Designing a minibinder against an AsnC/Lrp ligand-binding domain

How does a small protein grip a strand edge, a helix and the loop between them all at once? The strand offers backbone hydrogen bonds, the helix a partly greasy face, and the loop polar backbone groups. That was the problem posed by this site on an AsnC/Lrp ligand-binding domain-containing transcription regulator from Eubacteriales. Every structure and binding outcome here was computed, and none was measured.

The target sequence: MLTHDERKLLELIANDFRLSLEELSIQTGLSEEFIEERLKQWEEEKIIAQYCPLINWERTGEPIVTALIDVKVLPQRGYGFDKIARRLQKFPEIKAVYLMSGGYDLSLLIEGKTMQEVALFVAEKLAPLEHVTDTTTHFILRRYKQNGVELLGEDDNPERLVISP

The 70-residue starting binder: GRKLAKLSGEELFESARRIARAMRAPKFGIVIVDYANLQGQNFRATFLAVYDENRELRQVILLRMKRLPN

Modelled complex:
């Protein structure tokens, strides 16, 4: 169970992991030594799984296409959702795999450089997997907010959401 | 015997584009391609076809892949 100050520490790191030990100490009331040791422990325990900046790729001008893929899996004896999820984890194109409570079994986040590149991955690598019976592709046309971070700024004119060829 | 054309992923997309070009819809069309992949598995692929103001095809976008019985 996390203390109040430990929870605040994790929340600060989740928001900006570049904060110094001094800044974290001032904001949490914890000593720098305690913070350093606790962060090391959370890294070892995989409570802190990864330090990852959130990149707003749209502002870089680099081509990136993202899709949410809903997947239905035919249930069979001895082949549960975790087993197919472990297989799906191995594809570098797949950035997230979720077990869903709705009408589809799994939801995937897939990235590529073009819509066709993503679609070819679905057609050639994902849909043919054993026990996968149905996939539905939802291309993400624009990200407005992710991980609590607003991606549409004041300088971004919200003039259009355009479905382009 | 085999009923469905055997297509690679690229050939699937080219088939979808060919059908969509023939449709010449005013803005959007739905294209369904039933095919077999190179491994012999049967699928129904559903595409959204997007057209310009002159009813010329701009692109096809994959919407769904459903496995069909062999």
């Amino acid at each position: 169970m996390l203390t109040h100050d430990e929870r605040k520490l994790l929340e600060l790191i989740a928001n900006d992991f570049r904060l110094s030990l001094e800044e974290l100490s001032i904001q949490t009331g914890l000593s720098e030594e305690f913070i350093e040791e606790r962060l090391k422990q959370w890294e070892e325990e995989k409570i802190i799984a990864q330090y990852c900046p959130l990149i707003n790729w749209e502002r870089t001008g680099e081509p990136i296409v993202t899709a949410l893929i809903d997947v239905k899996v035919l249930p069979q004896r001895g082949y549960g959702f975790d087993k197919i999820a472990r297989r799906l984890q191995k594809f570098p194109e797949i950035k997230a795999v979720y077990l869903m409570s709705g009408g589809y079994d799994l939801s995937l986040l897939i990235e590529g450089k073009t819509m066709q590149e993503v679609a070819l991955f679905v057609a050639e690598k994902l849909a043919p997997l054993e026990h996968v019976t149905d996939t539905t592709t939802h291309f993400i046309l624009r990200r407005y907010k992710q991980n609590g971070v607003e991606l549409l700024g004041e300088d971004d004119n919200p003039e259009r959401l355009v479905i382009s060829p | 015997g085999r009923k469905l054309a055997k297509l690679s992923g690229e050939e699937l997309f080219e088939s979808a584009r060919r059908i969509a070009r023939a449709m010449r819809a005013p803005k959007f069309g739905i294209v369904i391609v039933d095919y077999a992949n190179l491994q012999g598995q049967n699928f129904r692929a559903t595409f959204l076809a997007v057209y310009d103001e002159n009813r010329e095809l701009r692109q096809v976008i994959l919407l769904r892949m459903k496995r069909l019985p062999n």

The binder's third strand paired with the target's strand at T133, T135 and T137, while its first helix lay against the target helix carrying Q116, L120 and E124. Each step mutated the current lead, the best design up to that point, and was compared with it.

Step 1. G1S, S8T and K27G changed binder loops. Only S8 reached the target, brushing E124. Predicted binding was essentially unchanged, and the starting design remained the lead. T8 brushed E124 too, and the other positions still had no lasting contact.

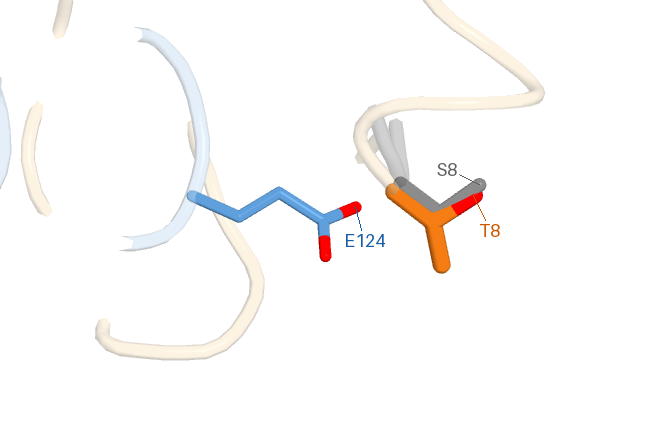
S8T beside target E124, with the old side chain gray, the new one orange and target residues blue, as in all the close-ups. Each close-up shows one of several predicted models, with close polar atoms joined by dashes; the text follows the consensus of the predictions, so the two can differ.

Step 2. F13M, R17E and R67P came together. On the binder's helix, F13 rested against target Q116 and A119, and R17 hydrogen-bonded to Q116. R67, on the third strand, paired with target T133 and hydrogen-bonded to the backbone of A127, P128, L129 and V132. Predicted binding was far weaker, and the mutations were dropped. No reliable complex emerged. Proline lacks both a backbone NH and arginine's side-chain donors, making it a plausible culprit, though the other mutations may have contributed.

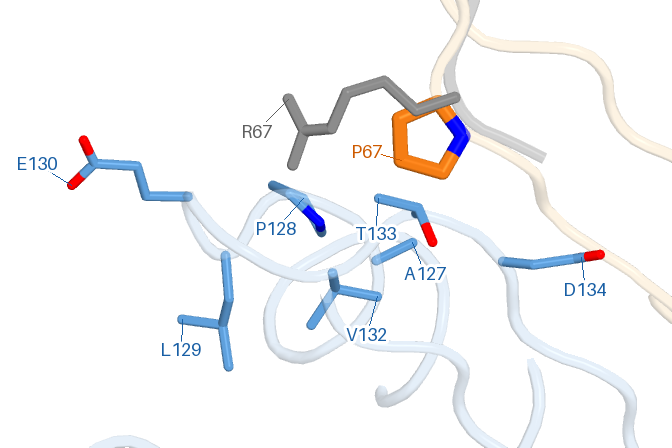
R67P with target residues A127 to E130 and V132 to D134.

Step 3. Next came E10W, K66I and R67Q. Binder E10 leaned on target L120, K66 grazed T133 and D134, and R67 held the target loop. The variant was set aside with weaker predicted binding. W10 only skimmed the target helix, and I66 remained peripheral. Q67 kept the strand pairing but lost the loop hydrogen bonds, perhaps because glutamine is shorter and uncharged. Binder R64 also came near the like-charged target K72, so the cause was not isolated.

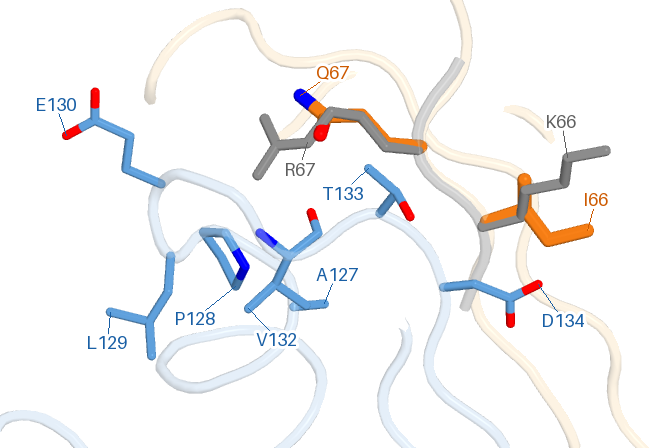
R67Q and K66I with target residues A127 to E130 and V132 to D134.

Step 4. F13L, F43M and R67Y altered F13 against target Q116 and A119, F43 on the second strand against A127 and P128, and R67 at the loop. Predicted binding weakened sharply, and the lead stood. The model could not place the binder with confidence. Tyrosine may have been a poor substitute for a flexible, positive donor, but no single mutation could be blamed.

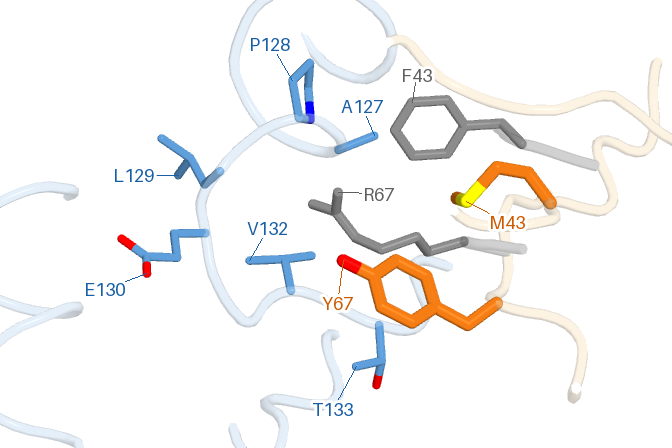
R67Y and F43M with target A127 to E130, V132 and T133.

Step 5. S8T returned alongside M23Q in the first helix and N42R in the second strand. Binder S8 brushed target E124, while M23 and N42 had no regular partner on the target. Predicted binding was stronger, and this design became the current lead. T8 still only brushed E124, and neither Q23 nor R42 engaged the target, so the contacts did not explain the gain.

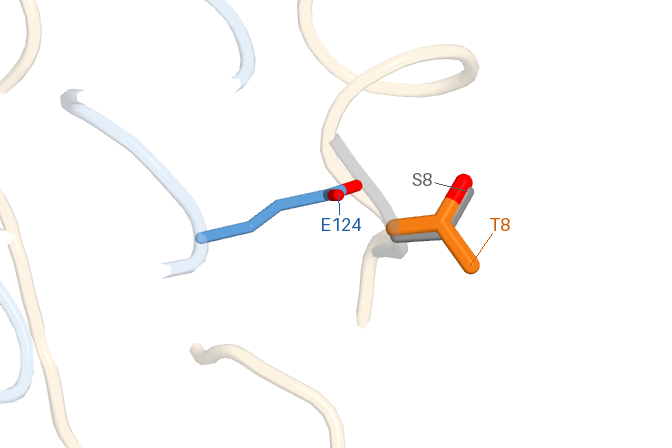
S8T beside target E124.

Step 6. R58K changed a third-strand residue with no lasting hold on the target. Predicted binding held level, and the lead kept arginine. Lysine preserved the charge and likewise found no partner.

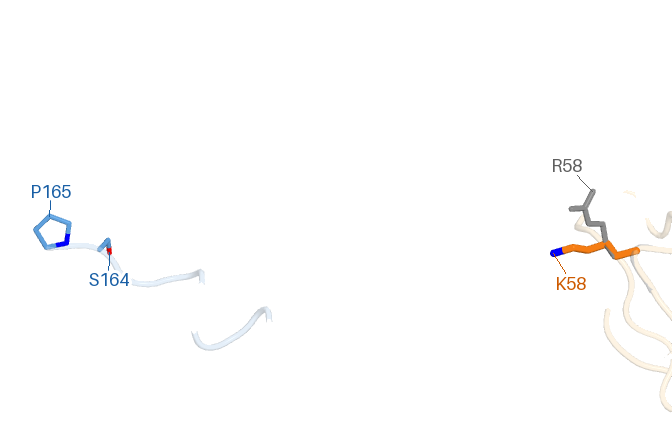
R58K with target S164 and P165.

Step 7. M65Y replaced a third-strand methionine that nestled against target A123 and A127 while its backbone paired with T135. Binding was predicted to be far weaker, so methionine stayed. No dependable binding geometry was found. Because this mutation came alone, it suggested that the space suited a slim, flexible side chain and could not take a rigid ring with a hydroxyl.

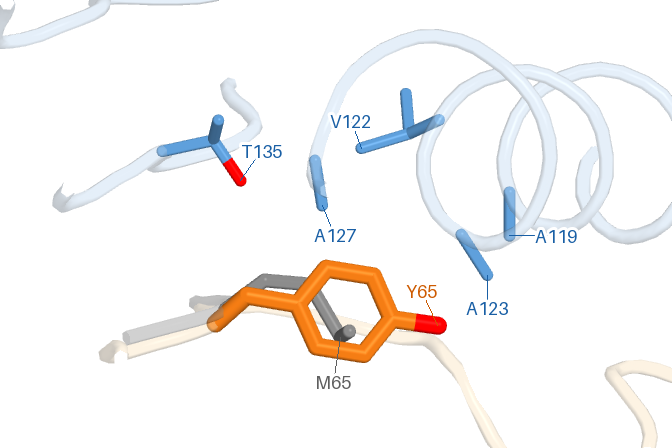
M65Y among target A119, V122, A123, A127 and T135.

Step 8. L12V, F43L and L62I exchanged hydrophobic residues. Binder L12 grazed target A123, F43 covered A127 and P128, and L62 sat against A119 and V122. Predicted binding fell a long way, and none was kept. V12 lost contact, L43 only skimmed A127, and I62 traded V122 for T137 and F139. Despite some new contacts along the strand, binder R17 lost its bond to Q116 and R67 its bond to P128. Side-chain shape probably mattered here as well as greasiness.

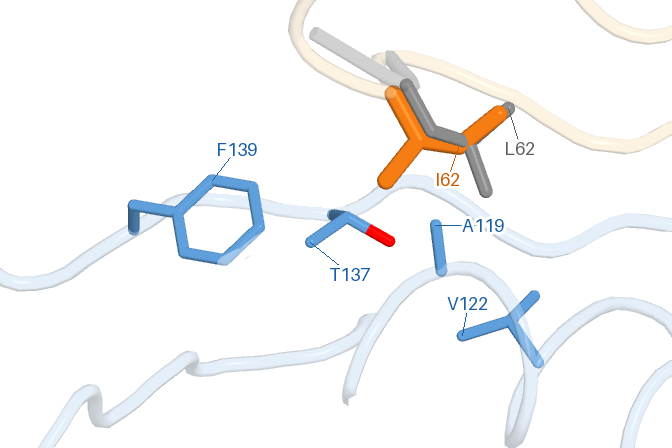
L62I with target A119, V122, T137 and F139.

Step 9. E10D, V50Q and L63F followed. In the current lead, E10 lightly touched target L120 and E124, V50 was outside the interface, and L63 paired through its backbone with T137. Predicted binding was comparable, and the lead was retained. D10 stayed marginal and Q50 made no contact. F63 kept the pairing and added contact with T136, consistent with this position working mainly through its backbone.

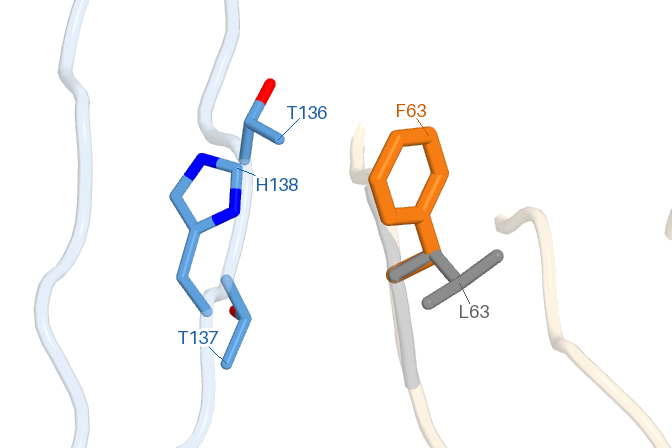
L63F beside target T136, T137 and H138.

Step 10. Y35R and Q41M were combined with R58K. Y35, on the binder's first strand, grazed target A123, Q41 touched P128 and hydrogen-bonded to its backbone, and R58 had no partner. The result was much weaker predicted binding, and the set was discarded. R35 lost contact, and M41 touched P128 without the hydrogen bond. The binder shifted, gaining contacts with target M115, Q116 and L141, while G9 released E124 and F13 left Q116 and A119. Since R58K alone had been neutral, suspicion fell on the other two.

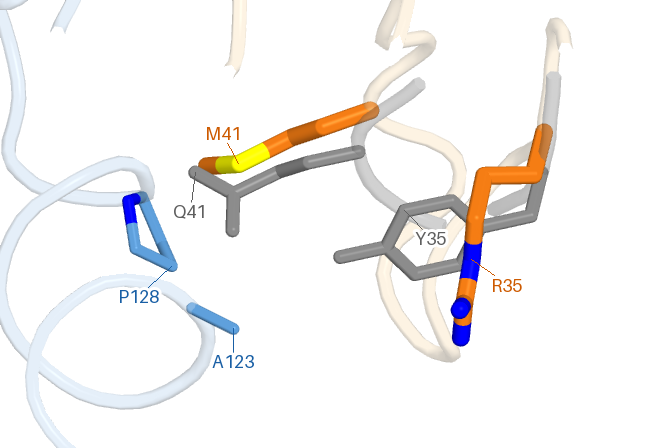
Q41M and Y35R with target A123 and P128.

Step 11. Y35D tested that binder tyrosine, with its light touch on target A123, by itself. Predicted binding was again far weaker, and tyrosine stayed. The model settled on no trustworthy arrangement. So faint a contact hardly explained the loss. The ring may have supported the binder's own fold, a role that neither aspartate nor arginine would easily fill.

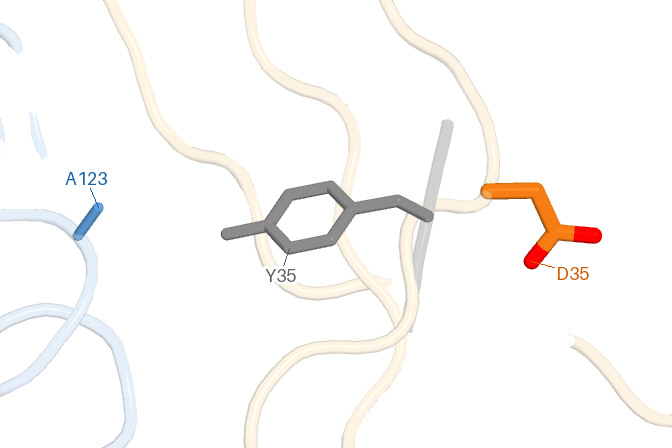
Y35D near target A123.

Step 12. F13L was now tried alone. In the current lead, F13 lay against target Q116, A119 and L120. The mutation gave stronger predicted binding and was carried forward. L13 kept Q116 and L120 but gave up A119, so perhaps a smaller hydrophobic side chain let the helices fit more comfortably. This also suggested that the loss in step 4 had come from the accompanying mutations.

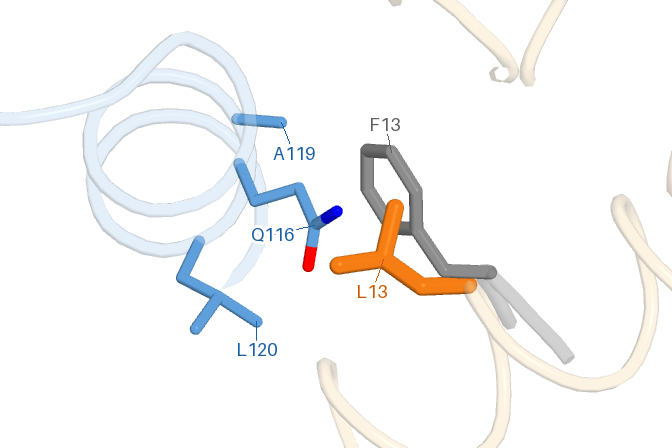
F13L against target Q116, A119 and L120.

Step 13. R58K was repeated on the new lead, where R58 still had no persistent target contact. Predicted binding hardly moved, and the mutation was not adopted. K58 also stayed out of the interface.

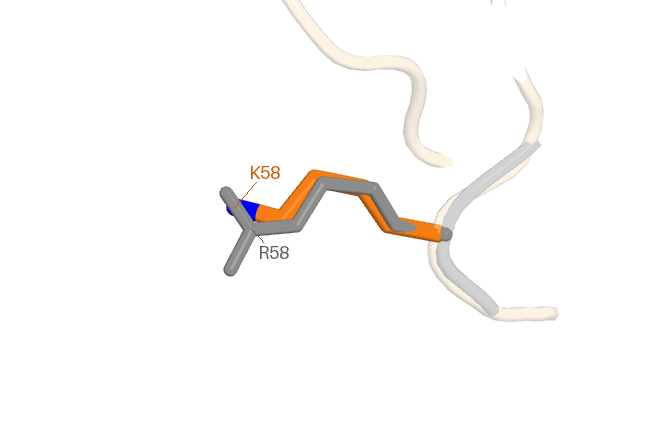
R58K, with no target residue close enough to be drawn.

Step 14. R17Q, F43L and R67E changed the binder's hydrogen-bond partner for target Q116, its ring over A127 and P128, and its link to the loop backbone. Predicted binding was greatly weakened, and the lead survived. Q17 lost Q116, L43 kept only A127, and binder Q41 moved from P128 to A127. E67 still paired with T133 but released the loop, as expected of a carboxylate, which cannot donate hydrogen bonds to carbonyls. Any of these losses could have contributed.

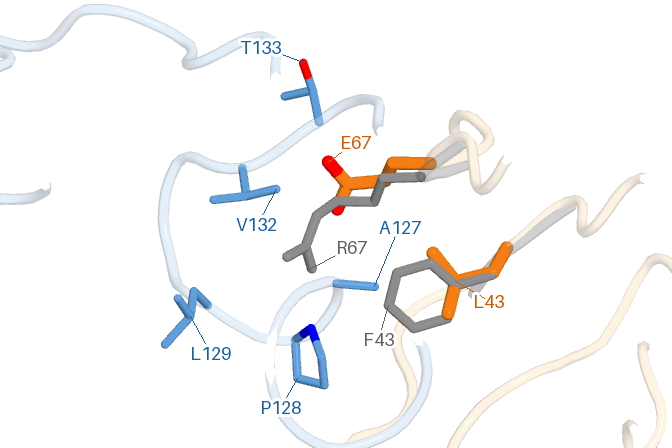
R67E and F43L with target A127, P128, L129, V132 and T133.

Step 15. K66R altered a third-strand lysine that brushed target T133 and D134. There was no appreciable change in predicted binding, so lysine remained. R66 settled more closely against D134, but that contact apparently added little.

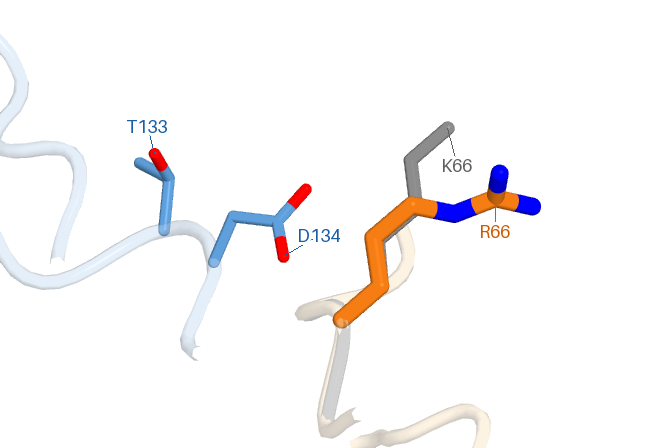
K66R beside target T133 and D134.

Step 16. R67K replaced the arginine that paired with target T133 and bonded to the backbone of A127, P128, L129 and V132. Predicted binding was about the same, and the lead kept arginine. K67 retained the pairing and the bonds to L129 and V132, while losing those to A127 and P128. A long, positive donor therefore seemed sufficient, something proline, glutamine, tyrosine and glutamate had not supplied.

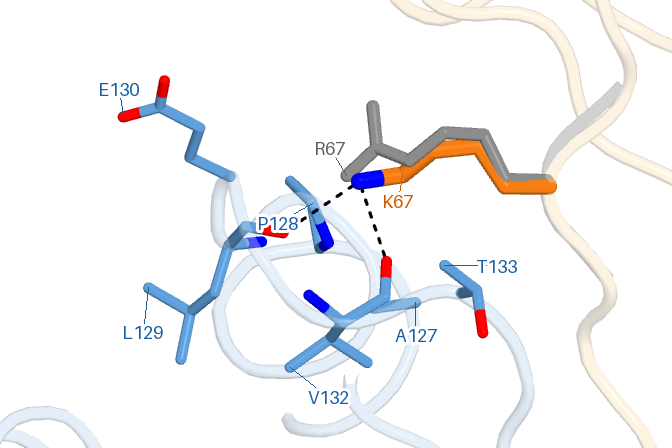
R67K with target A127 to E130, V132 and T133.

Step 17. A25P and P26E in a binder loop joined V50E in the second strand. None of the original residues engaged the target. Predicted binding stayed much as before, and the lead was unchanged. The replacements also made no lasting contact, which probably explained the tolerance.

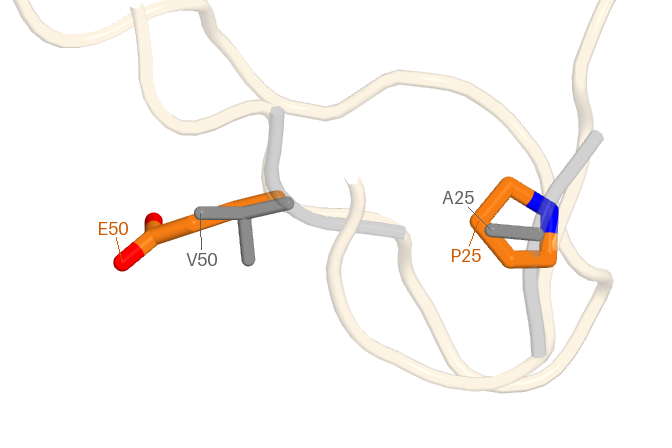
V50E and A25P, with no target residue close enough to be drawn.

The best design overall came from step 12 and carried S8T, F13L, M23Q and N42R. Its modelled interface was confident, and its predicted binding was stronger than the starting design's.

Its sequence: GRKLAKLTGEELLESARRIARAQRAPKFGIVIVDYANLQGQRFRATFLAVYDENRELRQVILLRMKRLPN

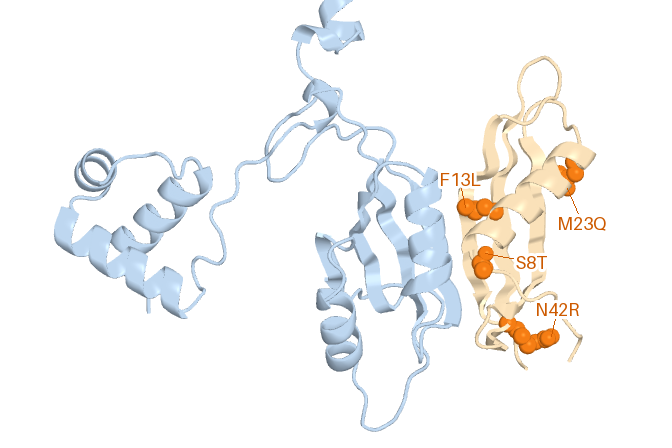
The whole final complex, with the target pale blue, the binder pale orange and side chains that differ from the start as orange spheres.

So what did this target want? The predictions favored a binder strand pairing through positions 63, 65 and 67 with target T137, T135 and T133. Along it, they favored slim methionine at 65 against A123 and A127, and arginine or lysine at 67 to bond with the loop backbone. On the binder's helix, leucine at 13 was preferred to phenylalanine against Q116 and L120, and tyrosine at 35 was worth keeping despite its faint contact.

The evidence for keeping R17, Q41, F43 and L62 was less direct, since they changed only in combinations. Binder G9 bonded to target E124, I61 lay against M115 and F139, and R64 formed a salt bridge with D134, but none was mutated. The predictions argued against tyrosine at 65, a charged replacement at 35, and probably any loss of the positive donor at 67.